The target is a bacterial DUF2249 domain-containing protein, or possibly a single domain of it. Its site is largely helical and mixes hydrophobic side chains with polar and charged ones. The binder is a nanobody, whose variable loops are called CDR1, CDR2 and CDR3.

Target sequence: MTTSFAATVNATEYPPHLKHKVIFETFDGLKAGEAMLLVNDHDPMPLHYQFELERPGIYEWEYIEKGPEWFRIRIGRIDGSSANA

Starting nanobody: QVQLVESGGGLVQPGGSLRLSCAASGFTISDYWMYWVRQAPGKGPEWLSHMYSGDGSTKYTDSVKGRFTISRDNAKNTLYLQMNSLKPDDTAVYYCVAISDGKYDELYWGQGTQVTVSS

Numbering is sequential along each chain and follows no antibody scheme. Each round edits the nanobody, beginning from the best design so far. Every structure, and every gain, loss or tie in binding, is a computational estimate rather than a measurement.

## Round 1: positions 35 and 105

Tyr35 in CDR1 goes to Thr, and Asp105 in CDR3 to Trp. Tyr35 hydrogen-bonds to the target's Gln50 and Glu54 and lies against Leu53 and Glu54, while Asp105 touches target Met45. The double mutation is predicted to compromise affinity severely. No reliable binding arrangement emerges. Threonine probably cannot reach the tyrosine's partners, though either edit could be responsible.

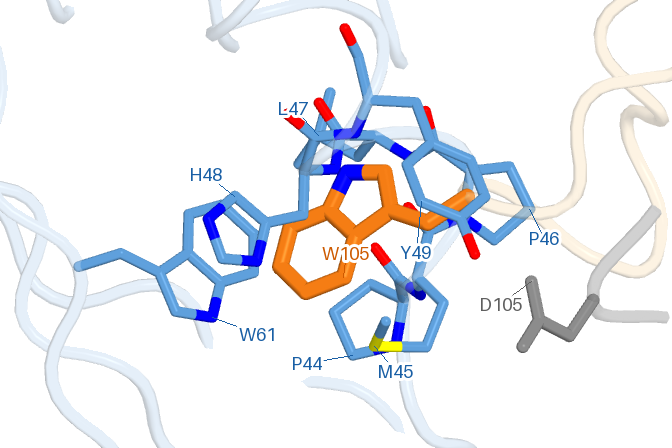
Asp105 to Trp is overlaid on the earlier pose near target Met45 and Tyr49, with the old side chain gray, the new one orange and target residues blue. Throughout, dashed lines are the polar contacts of just the one model drawn; a bond that most other predictions lack is treated as absent in the text.

## Round 2: positions 33, 103 and 106

Trp33 in CDR1 goes to Asp, and Lys103 and Glu106 in CDR3 both go to Pro. The old residues meet target His20, His42 and, faintly, Pro46, respectively. All told, the variant is expected to bind more weakly. Its placement is uncertain. Lost packing or a proline-constrained loop could be the cause.

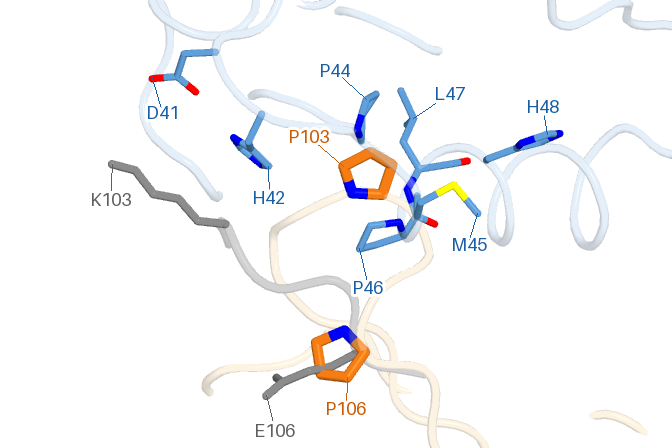
Lys103 to Pro and Glu106 to Pro are overlaid on the earlier pose near target His42 and Pro46.

## Round 3: positions 30 and 33

In CDR1, Ser30 goes to Arg and Trp33 to Met. Ser30 has no lasting partner, and Trp33 rests on target His20. The computed effect on binding is positive, and both edits are carried forward.

Arg30 also lacks a partner, and Met33 keeps the His20 contact. Elsewhere, binder Val37 now meets target Leu53, and binder Tyr52 and Trp109 gain hydrogen bonds to target His20 and Tyr49, respectively. A slimmer, flexible methionine may let the surfaces settle together, but neither edit is tested alone.

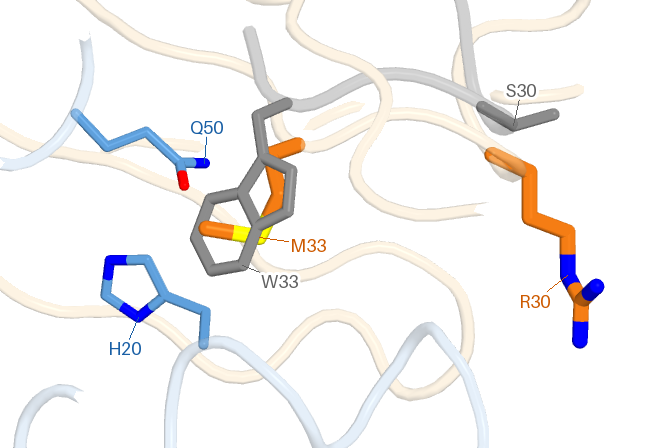
Trp33 to Met and Ser30 to Arg are shown with target His20 and Gln50.

## Round 4: position 52

Tyr52 in CDR2, which hydrogen-bonds to target His20 and lies against His20 and Lys21, goes to Arg. Against the best design so far, the variant loses heavily on predicted affinity. It cannot be placed with confidence. Arginine removes the aromatic ring and may be repelled by Lys21.

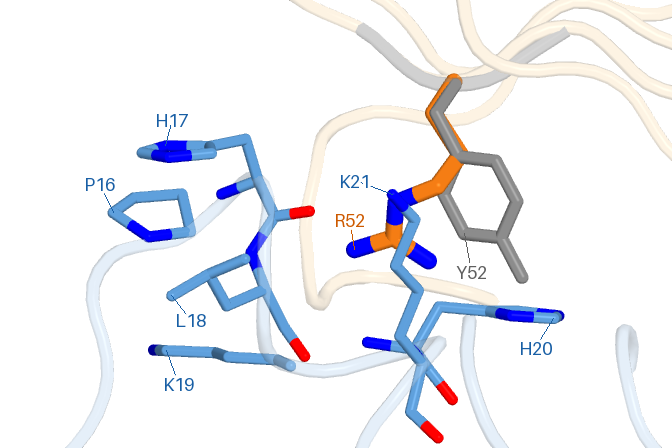
Tyr52 to Arg is overlaid on the earlier pose near target His20 and Lys21.

## Round 5: position 106

Glu106 in CDR3, which only grazes target Pro46, goes to Trp. Judged against the best design so far, the variant's modelled hold is much firmer, and the edit is kept.

Trp106 lies across the target's Met45, Pro46 and Tyr49. A broad indole ring probably suits this hydrophobic patch far better than a carboxylate, which is costly to remove from water. Binder Ile99 and Lys103 also gain contacts with target Tyr49 and His42, respectively, and binder Asp101 forms a salt bridge with target Lys19. Binder Val37 leaves target Leu53.

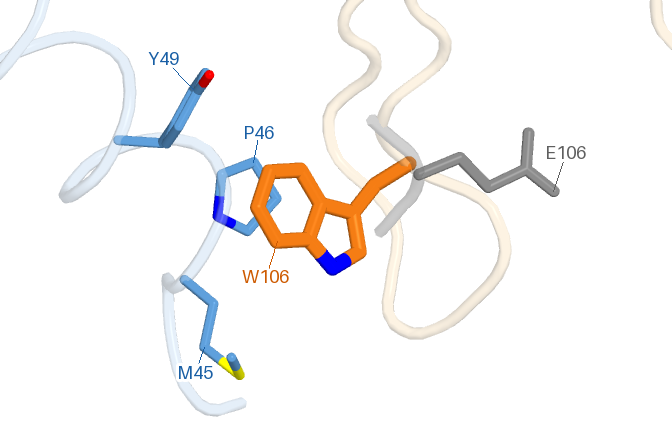
Glu106 to Trp is shown with target Met45, Pro46 and Tyr49.

## Round 6: positions 50, 99 and 103

His50 goes to Ser, Ile99 to Thr and Lys103 to Arg. His50 in CDR2 brushes target His20 and Glu54. In CDR3, Ile99 sits against target Tyr49 and Gln50, and Lys103 against target His42. With these edits, the nanobody is predicted to bind far worse. No dependable structure separates their effects, although threonine offers less hydrophobic surface than isoleucine.

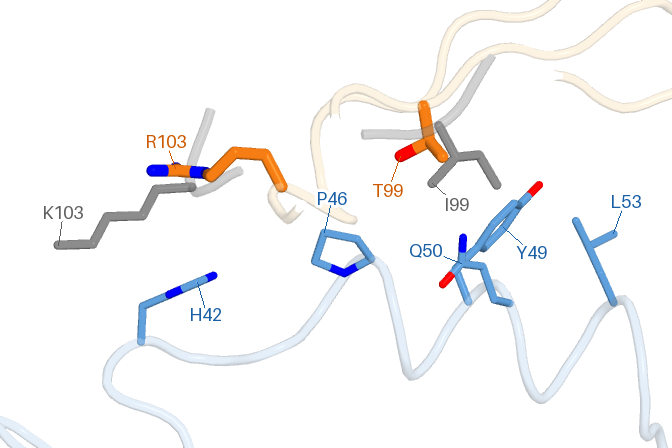
Ile99 to Thr and Lys103 to Arg are overlaid on the earlier pose near target His42, Tyr49 and Gln50.

## Round 7: positions 52 and 55

In CDR2, Tyr52 goes to Phe and Asp55 to Arg. Tyr52 hydrogen-bonds to target His20, and Asp55 forms a salt bridge with target Lys21. The pair sharply compromises computed affinity. The geometry is unresolved, and the missing hydroxyl, a positive charge near Lys21, or both may be to blame.

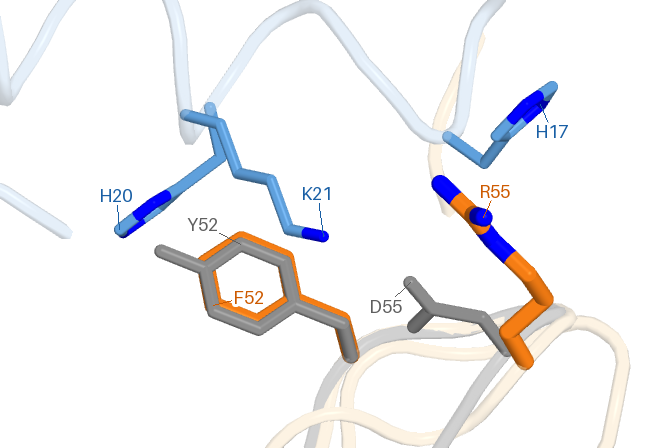
Tyr52 to Phe and Asp55 to Arg are overlaid on the earlier pose near target His20 and Lys21.

## Round 8: position 52

Tyr52, still against target His20 and Lys21, goes to Arg, this time with Trp106 present. All told, the variant is predicted to bind much more weakly. It has no convincing placement, which suggests that better CDR3 packing cannot offset this change.

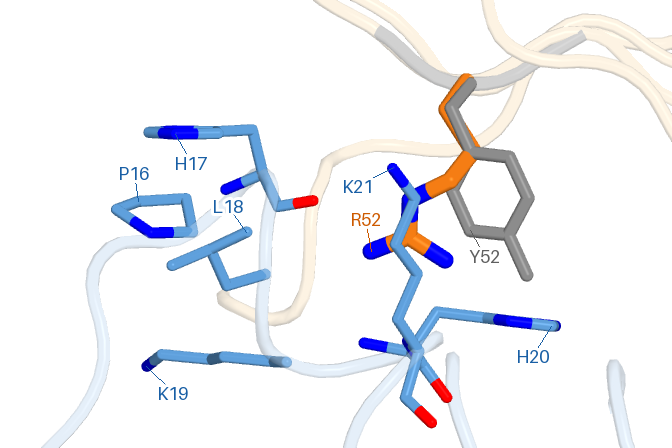
Tyr52 to Arg is overlaid on the earlier pose beside target His17, His20 and Lys21.

## Round 9: position 50

His50 in CDR2, in light contact with target His20 and Glu54, goes to Asp. The modelled effect on binding is strongly negative. The nanobody shifts, Asp50 only skims target Gln50 and Leu53, and framework Trp47 loses its contact with target Glu54. Repulsion between Asp50 and Glu54 is a plausible cause, since charge can matter even where contact is slight.

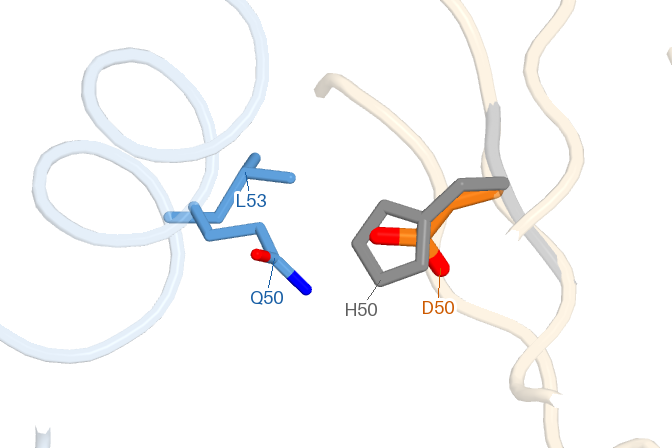
His50 to Asp is shown near target Gln50 and Leu53, with the old binder laid onto the new pose.

## Round 10: position 52

Tyr52, the partner of target His20 and Lys21, goes to Trp. Against the best design so far, the variant loses by a wide margin on expected affinity. No trustworthy pose is found. Aromatic character alone seems insufficient, perhaps because indole is bulkier and lacks the hydroxyl.

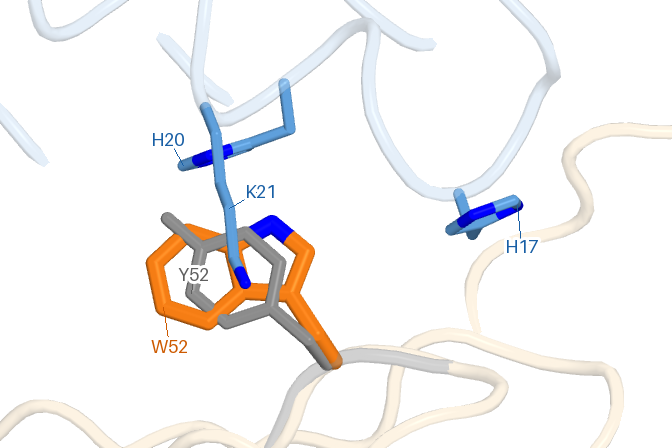
Tyr52 to Trp is overlaid on the earlier pose near target His20 and Lys21.

## Round 11: positions 102 and 106

In CDR3, Gly102 goes to Tyr and Trp106 to Pro. Gly102 grazes target His42 and Pro46, while Trp106 covers target Met45, Pro46 and Tyr49. The variant's predicted hold is much looser than that of the best design so far. Its position is unclear. Losing the indole is a likely cost, though Tyr102 may contribute.

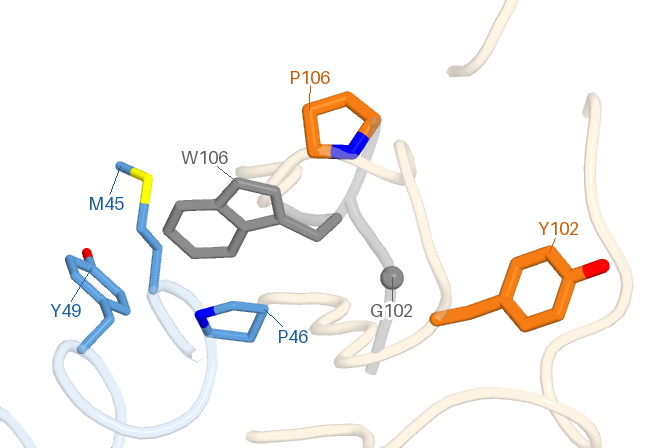
Trp106 to Pro and Gly102 to Tyr are overlaid on the earlier pose near target Met45, Pro46 and Tyr49.

## Round 12: position 55

Asp55 in CDR2, salt-bridged to target Lys21, goes to Asn. With this edit, the nanobody is expected to bind about equally well, and Asp55 stays. Asn55 makes no persistent contact, so the bridge seems to add little, perhaps because water competes for both charges.

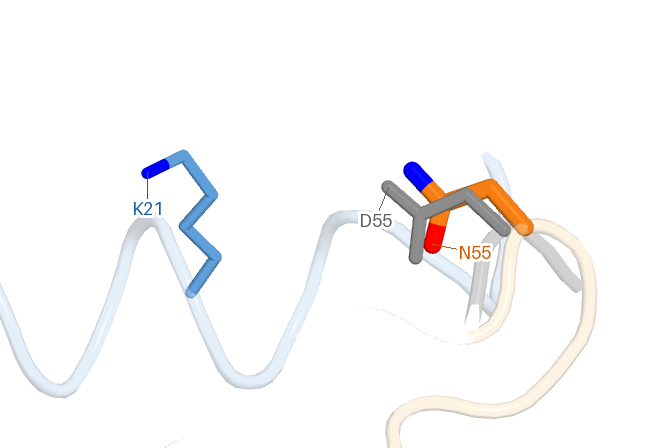
Asp55 to Asn is shown with target Lys21.

## Round 13: positions 33, 102 and 106

Met33 goes to Asp, Gly102 to Ser and Trp106 to Gln. Met33 rests on target His20, Gly102 brushes target His42 and Pro46, and Trp106 covers the patch around Pro46. The triple mutation greatly compromises predicted affinity. No reliable complex results, plausibly because polar side chains replace hydrophobic packing in both CDR1 and CDR3.

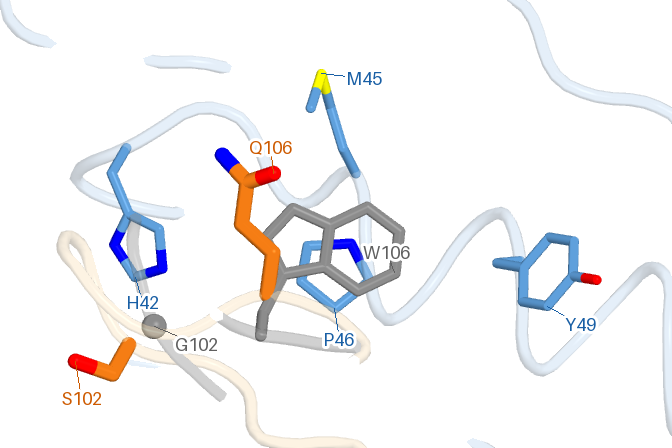
Trp106 to Gln and Gly102 to Ser are shown with target His42, Met45, Pro46 and Tyr49.

## Round 14: position 52

Tyr52, hydrogen-bonded to target His20 and touching Lys21, goes to Ile. All told, the variant binds much more weakly in the model. Ile52 makes only glancing contact with target His17 and His20. The shorter, nonpolar side chain cannot supply the hydrogen bond and apparently fails to replace the ring's packing.

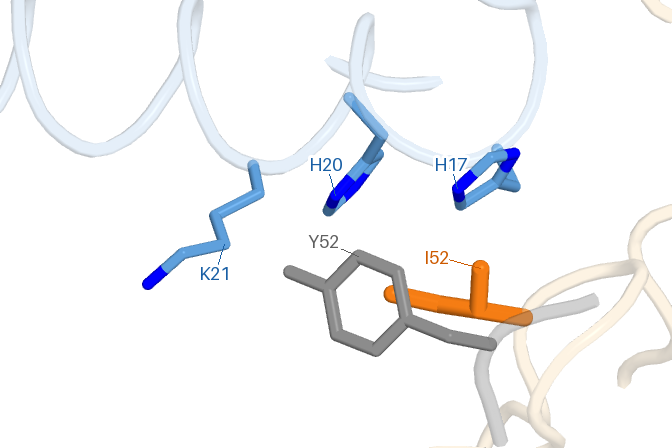
Tyr52 to Ile is shown with target His17, His20 and Lys21.

## Round 15: positions 35, 52 and 102

Tyr35 goes to Leu, Tyr52 to Phe and Gly102 to Lys. Tyr35 hydrogen-bonds to target Gln50 and Glu54, and Tyr52 to target His20, while Gly102 skims target His42 and Pro46. The computed effect on binding is strongly negative. The pose is uncertain. Removing both hydroxyls may matter, but no edit can be singled out.

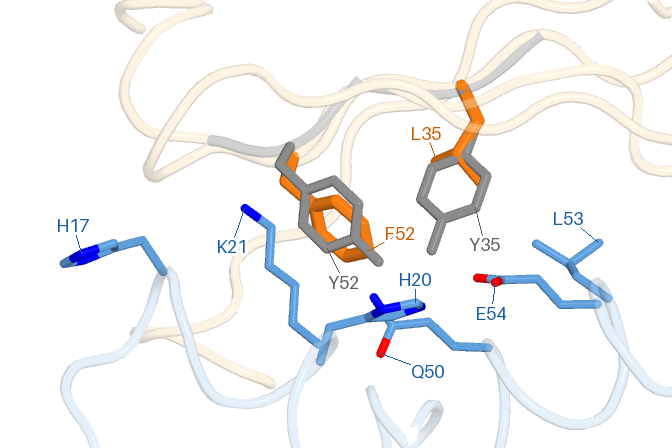
Tyr35 to Leu and Tyr52 to Phe are overlaid on the earlier pose near target His20, Gln50 and Glu54.

## Round 16: positions 54, 102 and 104

Gly54 in CDR2 goes to Ile, while in CDR3 Gly102 goes to Phe and Tyr104 to Pro. Gly54 and Tyr104 have no lasting partners, and Gly102 lightly touches target His42 and Pro46. Against the best design so far, the variant wins on predicted affinity, and all three edits are kept.

Ile54 meets target His17, Phe102 lies on target Pro16, and Pro104 has no stable contact. Binder Val37 regains target Leu53, while binder Lys103 leaves target His42. The new hydrophobic side chains may extend the interface and proline may steady the loop, but their separate shares are unknown.

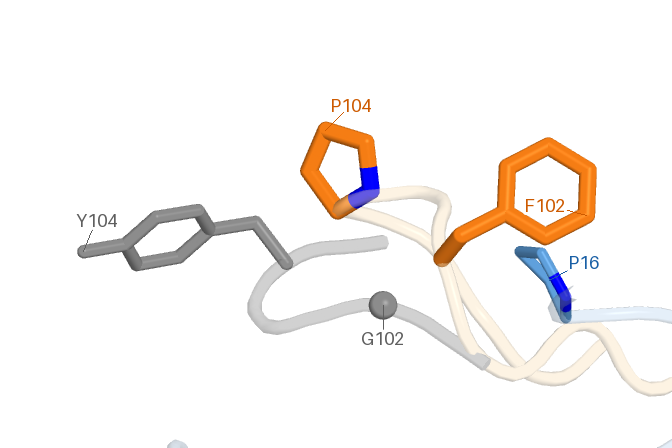
Gly102 to Phe and Tyr104 to Pro are shown with target Pro16.

## What the target favors

The best design overall comes from round 16 and carries Arg30, Met33, Ile54, Phe102, Pro104 and Trp106. It is predicted to bind far better than the starting nanobody, with a confidently modelled interface.

Final nanobody: QVQLVESGGGLVQPGGSLRLSCAASGFTIRDYMMYWVRQAPGKGPEWLSHMYSIDGSTKYTDSVKGRFTISRDNAKNTLYLQMNSLKPDDTAVYYCVAISDFKPDWLYWGQGTQVTVSS

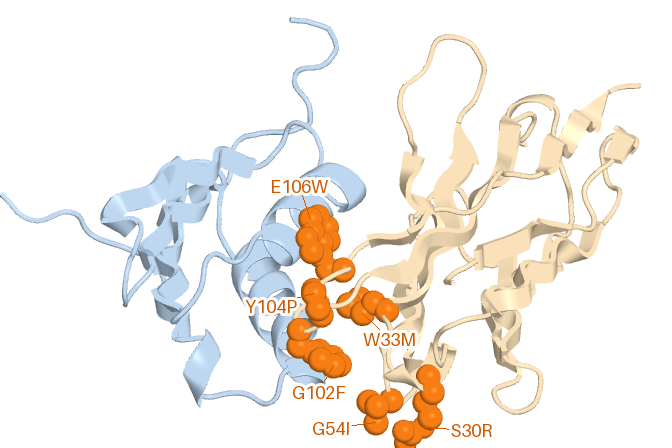
The final complex is shown with the target pale blue, the binder pale orange and the side chains that differ from the start as orange spheres.

The predictions most clearly favor two binder residues: a large aromatic, tryptophan, at 106 over the target's Met45, Pro46 and Tyr49, and tyrosine at 52 for packing and hydrogen bonding at target His20. Around them, binder Tyr35 bonds to target Gln50 and Glu54, framework Val37 and Trp47 cover target Leu53, and binder Ile99, Leu107 and Trp109 engage target Tyr49. Hydrophobic Met33, Ile54 and Phe102 are favored near target His20, His17 and Pro16, though only on the evidence of combined edits.

The predictions disfavor Arg, Trp or Ile at binder position 52, and aspartate at 50 near target Glu54. Less directly, they argue against aspartate at 33 and against replacing Tyr35 or Ile99. The negative charge at binder position 55 appears dispensable.